# Mutating a helical minibinder against RuvA

The target is the Holliday junction branch migration complex subunit RuvA from Bacteria candidate phyla, possibly a single domain of it: MFHFFVGSLKKIKSESFLVNPHFGVQVTYAGNQKEGEFFLYPYLDEQKKSVFYFAFDSFEQKESFEKMLKISGVGPKTAFQIVQIPIDELARAIEQLDTKLFQTIPGIGPKLAKKIILELKGNFQLQEAFDIGQNQKLFKSVVKSLQNLGYEPVRIKEVLKMYPHKLEKDQLAEVIKRVIKEI

The starting design is a 63-residue minibinder: DFVFSPEVTPDEALIYEFIHAFALEMLAIYPPGSREGRKYRRLYRRFMRFYRRQRRKARRAAQ

The predicted pose of the binder on its target:
Amino acid sequence: MFHFFVGSLKKIKSESFLVNPHFGVQVTYAGNQKEGEFFLYPYLDEQKKSVFYFAFDSFEQKESFEKMLKISGVGPKTAFQIVQIPIDELARAIEQLDTKLFQTIPGIGPKLAKKIILELKGNFQLQEAFDIGQNQKLFKSVVKSLQNLGYEPVRIKEVLKMYPHKLEKDQLAEVIKRVIKEI
Amino acid sequence: DFVFSPEVTPDEALIYEFIHAFALEMLAIYPPGSREGRKYRRLYRRFMRFYRRQRRKARRAAQ
């Protein structure tokens, strides 16, 4: 079984393949990478009696997919669709207990959506990804706000790079003060 | 106290309120003719110009 593939994405009719000079494998892939490093998870299509692969852009995305599979009632296709949700949107839905986001995915009813949220709420890795997403949002908001006041975004971003990736809301005032002092 | 147009997010509104409060604090500390005083006066003027546009946008959106 292949866990890793370096190559190019090739679409033939409605099907996707990862190819290199020697061979190709059929994949289900929803990312934007056209070539490079892909992470694979094998699945058996029992109806076709064939092994196919889900492909991911990162090892972290594949790990998240594998964690979704451990949830009773979540199959491979459902798990693949869940991990396509942007991490900040997924984390927000879990924090707010928003079952509607999950119910947009075929096969997820209200009962399964609650189970998914409860299982993911205890997931430490997903909580860390949520914190990273919130920092990126605050970072963009600081840049946009100062840019709207007529300051140069390149200089603002240079100063912000000196700060840790994880920003707490109680640190925001100090970050803003330092950026203004330096620009 | 501040009324921003609907396009301003709550996080952005908080940032603008911090910038305004900080500019006033620094203007109270530094003499008006000092280098720092001129810097923070410019910041305050930029904020007030931006806010006046925001207030006009908010009034139109309420009509």
């Amino acid at each position: 079984m292949f866990h890793f593939f370096v190559g190019s994405l090739k679409k033939i009719k409605s099907e996707s393949f990862l190819v290199n000079p020697h061979f190709g494998v059929q994949v289900t892939y929803a990312g934007n990478q056209k070539e490079g490093e892909f992470f694979l998870y094998p699945y058996l299509d029992e109806q076709k009696k064939s092994v196919f692969y889900f492909a991911f852009d990162s090892f972290e995305q594949k790990e998240s997919f594998e964690k979704m599979l451990k949830i009773s009632g979540v199959g491979p296709k459902t798990a693949f669709q869940i991990v396509q949700i942007p991490i900040d949107e997924l984390a927000r839905a879990i924090e707010q207990l928003d079952t509607k986001l999950f119910q947009t995915i075929p096969g997820i009813g209200p009962k399964l959506a609650k189970k998914i949220i409860l299982e993911l709420k205890g997931n430490f890795q997903l909580q860390e990804a949520f914190d990273i997403g919130q920092n990126q949002k605050l970072f963009k908001s600081v840049v946009k706000s100062l840019q709207n006041l007529g300051y140069e975004p390149v200089r603002i971003k240079e100063v912000l790079k000196m700060y840790p990736h994880k920003l707490e809301k109680d640190q925001l005032a100090e970050v803003i003060k330092r950026v203004i002092k330096e620009i | 106290d501040f009324v921003f147009s609907p396009e301003v997010t709550p996080d952005e509104a908080l940032i603008y309120e911090f910038i305004h409060a900080f500019a006033l604090e620094m203007l109270a500390i530094y003499p008006p003719g000092s280098r720092e005083g001129r810097k923070y006066r410019r910041l305050y003027r930029r904020f007030m110009r931006f806010y006046r546009r925001q207030r006009r946008k908010a009034r139109r959106a309420a009509q």

The site is mostly helical. Target residues Val142, Leu146, Leu149, Ile176 and Ile180 form a hydrophobic surface, bordered by lysines and a loop carrying Gly150 and Tyr151. Binder helix 1 lays Ile15, Tyr16, Phe18, Ile19 and Phe22 across this surface, while helix 2 covers the area around the loop.

All structures here are models of the target–binder complex, and every binding outcome is predicted from them rather than measured. Each trial is compared with the baseline, the best design up to that point.

## Around target Ile180

Trial 1 makes the mutation F22H in helix 1, and computed binding goes up. Binder Phe22 lies against target Lys177, Ile180 and Lys181. Histidine keeps the Lys177 and Ile180 contacts, and binder Tyr40 now reaches Ile180 too. A smaller, more polar ring may suit this lysine-lined edge. F22H enters the baseline.

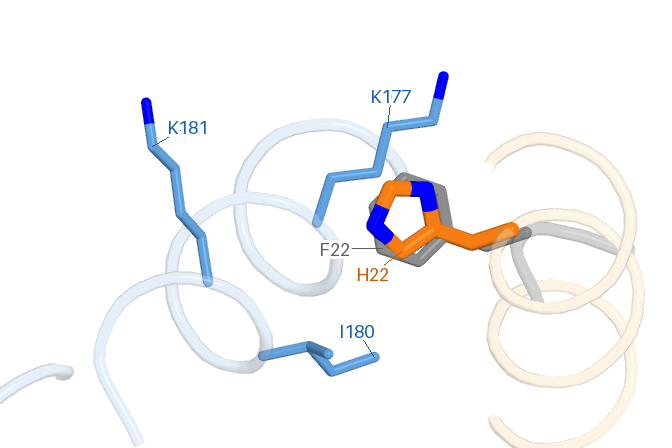
F22H beside target Lys177, Ile180 and Lys181, with the old side chain gray, the new one orange and target residues blue. In every panel, a dashed line is a polar contact in that particular model; the text goes by what most predictions agree on, which may be fewer bonds.

With Y40F in helix 2, trial 2 leaves predicted binding essentially unchanged. Either ring rests on target Ile180, which suggests that the tyrosine hydroxyl adds little. The baseline keeps Tyr40.

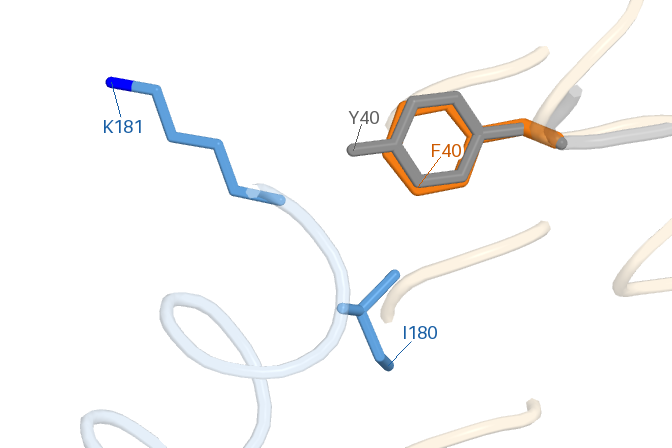
Y40F with target Ile180 and Lys181.

## Helix 1 against the target helices

Trial 3 introduces I15F, and computed binding drops sharply. Binder Ile15 sits among target Ser141, Val142, Ser145, Leu172 and Ile176. Phenylalanine loses Ser145 and the binder shifts: its Phe18 leaves target Leu172, its Ile19 leaves target Leu146, and its Leu14 and Phe18 meet target Leu118. The ring is probably the wrong shape for this pocket and displaces the helix. The mutation is dropped.

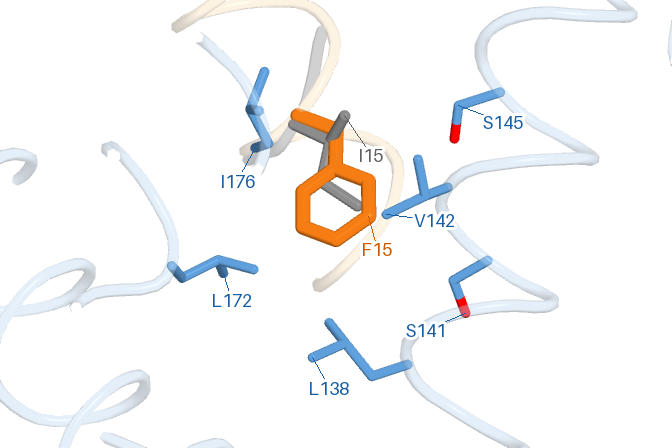
I15F among target Leu138, Ser141, Val142, Ser145, Leu172 and Ile176, with the old binder laid onto the new pose.

Trial 4 pairs E12N with L14I, giving a poorer predicted binder. Binder Glu12 contacts target Ser141 and forms a salt bridge with Lys144, whereas the shorter asparagine only grazes Ser145. Binder position 14 has marginal contact with target Leu172 either way, and a new salt bridge from binder Asp11 to target Lys137 does not make up the difference. Lost reach at position 12 is a plausible cause, but the mutations are not separated. Neither is kept.

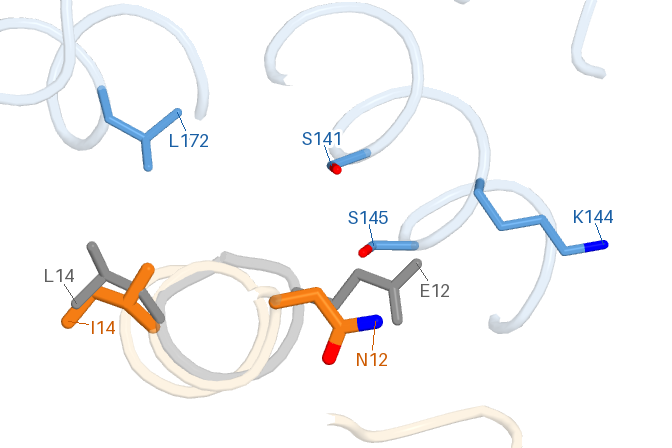
E12N and L14I with target Ser141, Lys144, Ser145 and Leu172.

In trial 5, F18H comes with K57A, and predicted binding is improved. Binder His18 covers the same target residues as phenylalanine, Leu172, Ala173 and Ile176, and binder Leu14 now settles against Leu172. Position 57, in helix 2, has no lasting contact as lysine or alanine. The smaller ring may let helix 1 seat more closely, though the gain belongs to the pair. Both mutations are carried forward.

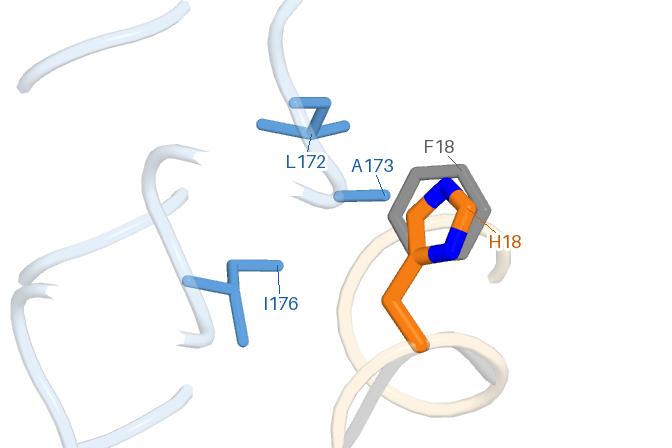
F18H against target Leu172, Ala173 and Ile176.

Trial 6 tests I15R, and predicted binding is greatly reduced. The variant cannot be placed reliably on the target, so it has no contacts to compare. Arginine would put a long, charged side chain where isoleucine meets target Val142, Leu172 and Ile176, and burying that charge is likely to be costly. Binder Ile15 stays.

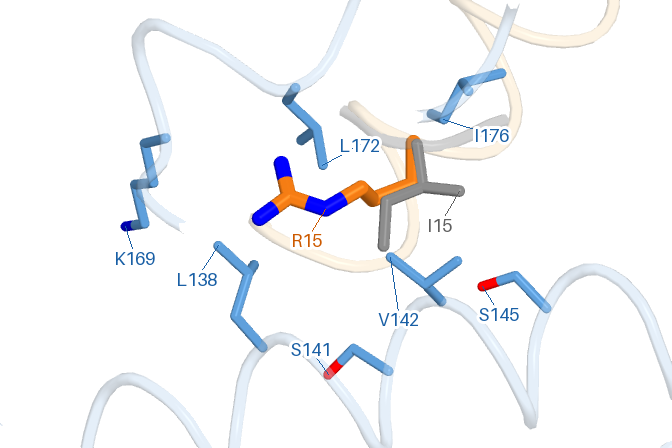
I15R laid onto the earlier design's pose, near target residues including Val142, Lys169, Leu172 and Ile176.

## Around target Leu149 and along helix 1

The mutation in trial 7 is R46F in helix 2, and computed binding goes down. Binder Arg46 lies along target Leu149 and Tyr151 and hydrogen-bonds to the backbone of Gly150. Phenylalanine cannot form that bond and only brushes Leu149, while binder Asp11 also loses contact with target Leu138. The target loop seems to favor a flexible side chain with a hydrogen-bond donor at its tip. The baseline retains Arg46.

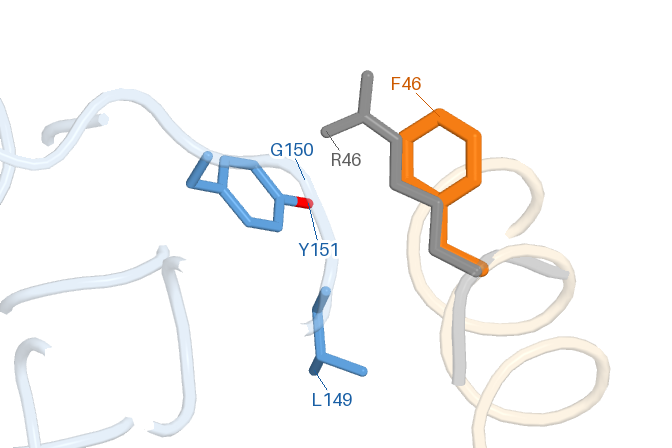
R46F beside target Leu149, Gly150 and Tyr151.

Trial 8 combines I15Y and F50W, and the result is a far poorer predicted binder. In the baseline, Ile15 fills its pocket and Phe50 rests on target Asn148 and Leu149. With both enlarged, no dependable binding arrangement emerges. Crowding by tyrosine would agree with the I15F result, but the tryptophan's share is unknown. Both are discarded.

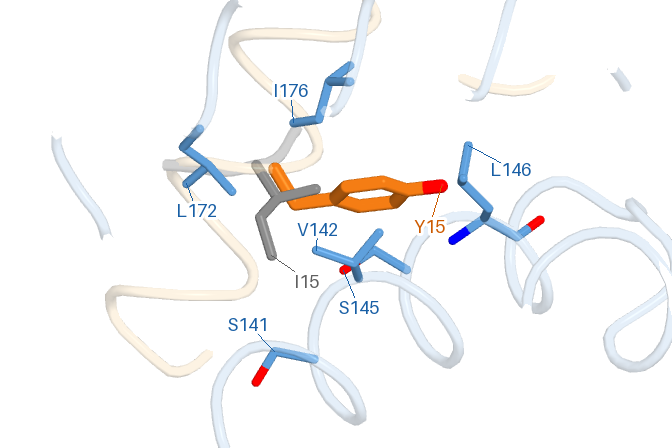
I15Y laid onto the earlier design's pose, with target Ser141, Val142, Ser145, Leu146, Leu172 and Ile176.

E25P and F47W make up trial 9, in which computed binding falls steeply. Binder Glu25 forms a salt bridge with target Lys177, and binder Phe47 makes only glancing contact with target Leu149. The variant's position on the target is uncertain. Proline removes the charge and may distort helix 1, while tryptophan adds bulk to helix 2, so either could be responsible. The baseline stands.

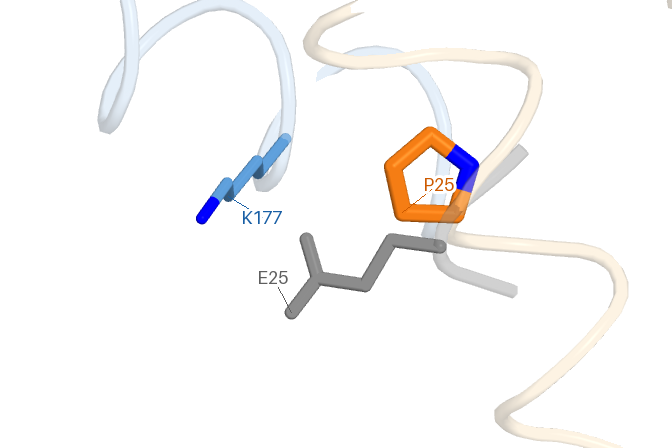
E25P laid onto the earlier design's pose, beside target Lys177.

## The Lys144 edge and the binder's N-terminal loop

Trial 10 brings in E12M and Q54E, producing a better predicted binder. Binder Met12 gives up the salt bridge to target Lys144 but lies against both that lysine and Ser141. Binder Tyr16 also gains a hydrogen bond to the backbone of target Ser145. Position 54, in helix 2, has no persistent contact before or after.

Methionine may suit the nonpolar stem of the lysine, although Glu54 could also help by offsetting some of the binder's positive charge. Both mutations join the baseline.

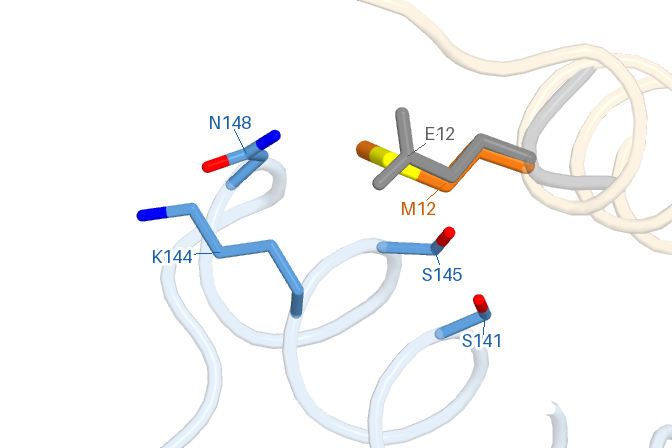
E12M with target Ser141, Lys144, Ser145 and Asn148.

Trial 11 places V3P in the binder's N-terminal loop, and predicted binding is reduced. Neither valine nor proline holds a steady contact with the target, so the contacts do not explain the loss. Val3 is kept.

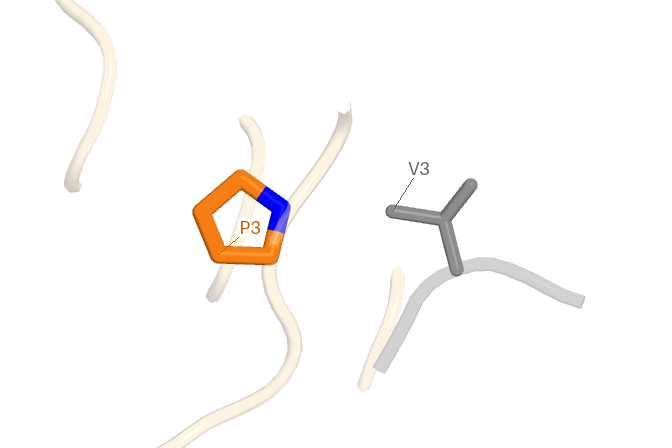
V3P with the old binder laid onto the new pose and no target residue close enough to draw.

Trial 12 restores two starting residues through M12E and H18F, and computed binding goes down. Binder Glu12 recovers its salt bridge with target Lys144, and binder Phe18 meets the same residues as histidine. However, binder Leu14 loses target Leu172, and binder Tyr16 loses its bond to the target Ser145 backbone.

Because Glu54 and Ala57 are still present, this supports a contribution from Met12, His18 or both, perhaps through how they position their neighbors. The reversions are not adopted.

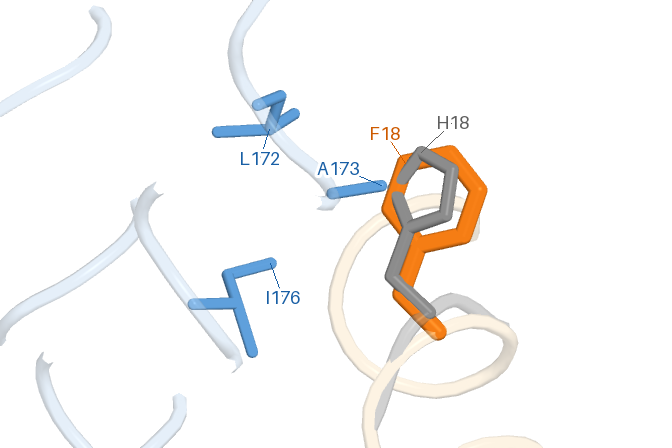
H18F against target Leu172, Ala173 and Ile176.

In trial 13, S5G in the loop and G37H in helix 2 leave computed binding about level. Neither position engages the target consistently, before or after mutation, which fits the lack of effect. The baseline does not change.

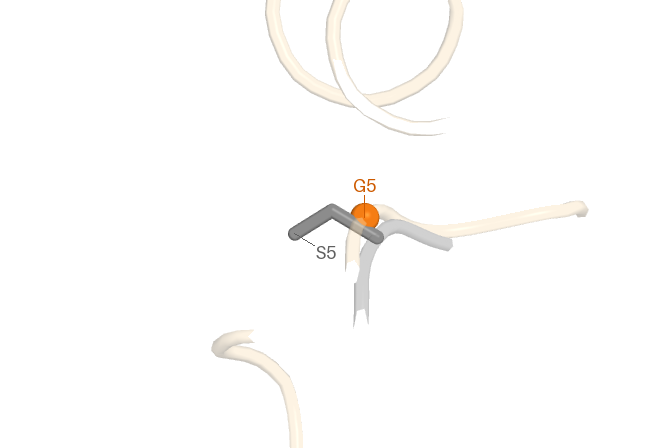
S5G, with no target residue near enough to be shown.

Trial 14 joins V3P to S5G, and predicted binding is roughly unchanged. Both loop positions still lack stable target contacts. V3P alone is unfavorable, so a flexible glycine might offset the rigid proline, but the contacts offer no evidence for this. Neither mutation is carried forward.

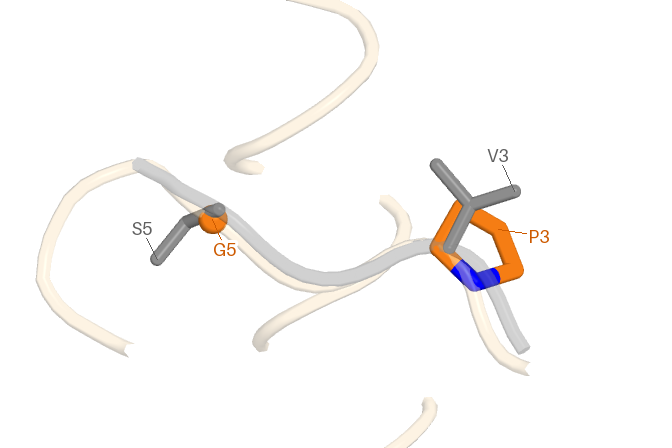
V3P and S5G, with no target residue within drawing range.

## Near target Leu138 and Val142

Trial 15 makes D11W and I15L, and predicted binding is strongly reduced. Binder Asp11 contacts target Leu138 and pairs with the charge of Lys169, whereas tryptophan merely skims Ser141. Binder Leu15 keeps target Ser141, Val142 and Leu172 but misses Ser145 and Ile176.

Other contacts rearrange as well. Binder Leu14 loses target Leu172, target Ala173 and Ile176 pass from binder His18 to His22, and binder Tyr30 gains a hydrogen bond to target Glu182. The lost salt bridge, the different branching of leucine, or both may unsettle helix 1. Both mutations are rejected.

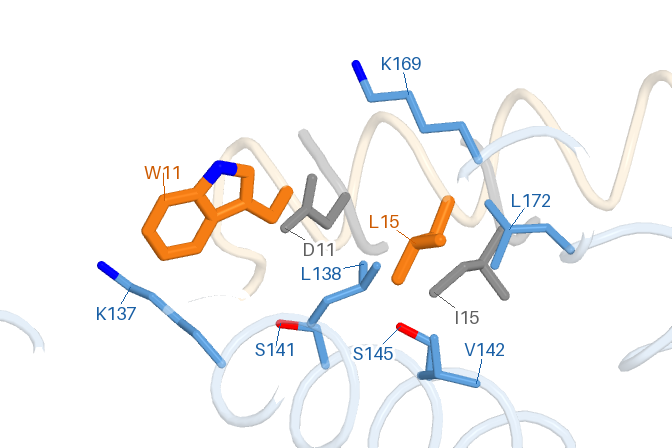
I15L and D11W with target Lys137, Leu138, Ser141, Val142, Ser145, Lys169 and Leu172.

## The whole interface

The best design comes from trial 10 and carries E12M, F18H, F22H, Q54E and K57A. It is a far better predicted binder than the start, and its interface is modeled with confidence.

Final sequence: DFVFSPEVTPDMALIYEHIHAHALEMLAIYPPGSREGRKYRRLYRRFMRFYRRERRAARRAAQ

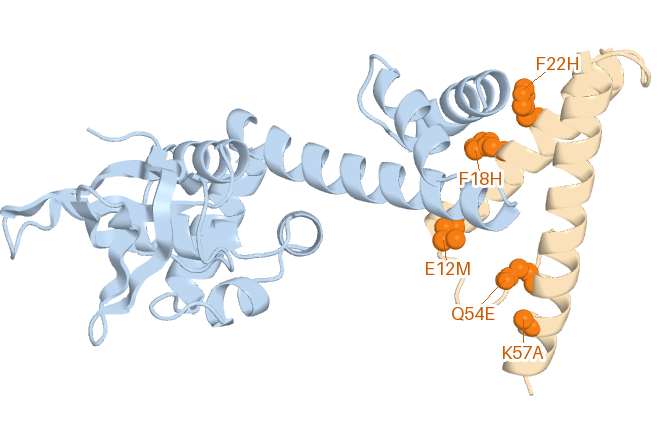
The final complex, with the target pale blue, the binder pale orange and side chains that differ from the start as orange spheres.

The predictions favor a closely fitted hydrophobic center on helix 1. Binder Ile15 sits among target Val142, Leu172 and Ile176, and every variant that replaces it fares far worse, although only phenylalanine and arginine are tested alone. Binder Ile19 and Tyr16, neither of which is varied, extend the contact over target Leu149, with the tyrosine also hydrogen-bonding to target Ser145 and Asn148.

Around this center, the models prefer histidine to phenylalanine at binder position 22, and they favor the combination of a compact His18 with a long, nonpolar Met12. Binder Asp11 and Glu25 supply acidic partners for target Lys169 and Lys177, though their individual value is not isolated. On helix 2, position 46 does better with an arginine that reaches the target Gly150 backbone, and position 40 accepts tyrosine or phenylalanine. Binder Lys39, Leu43 and Phe50 complete that face.

The predictions argue against aromatic bulk or positive charge at binder position 15, and against trading Arg46 for a nonpolar ring. Less directly, the paired mutations caution against shortening residue 12, replacing Asp11 with tryptophan, or putting proline into helix 1.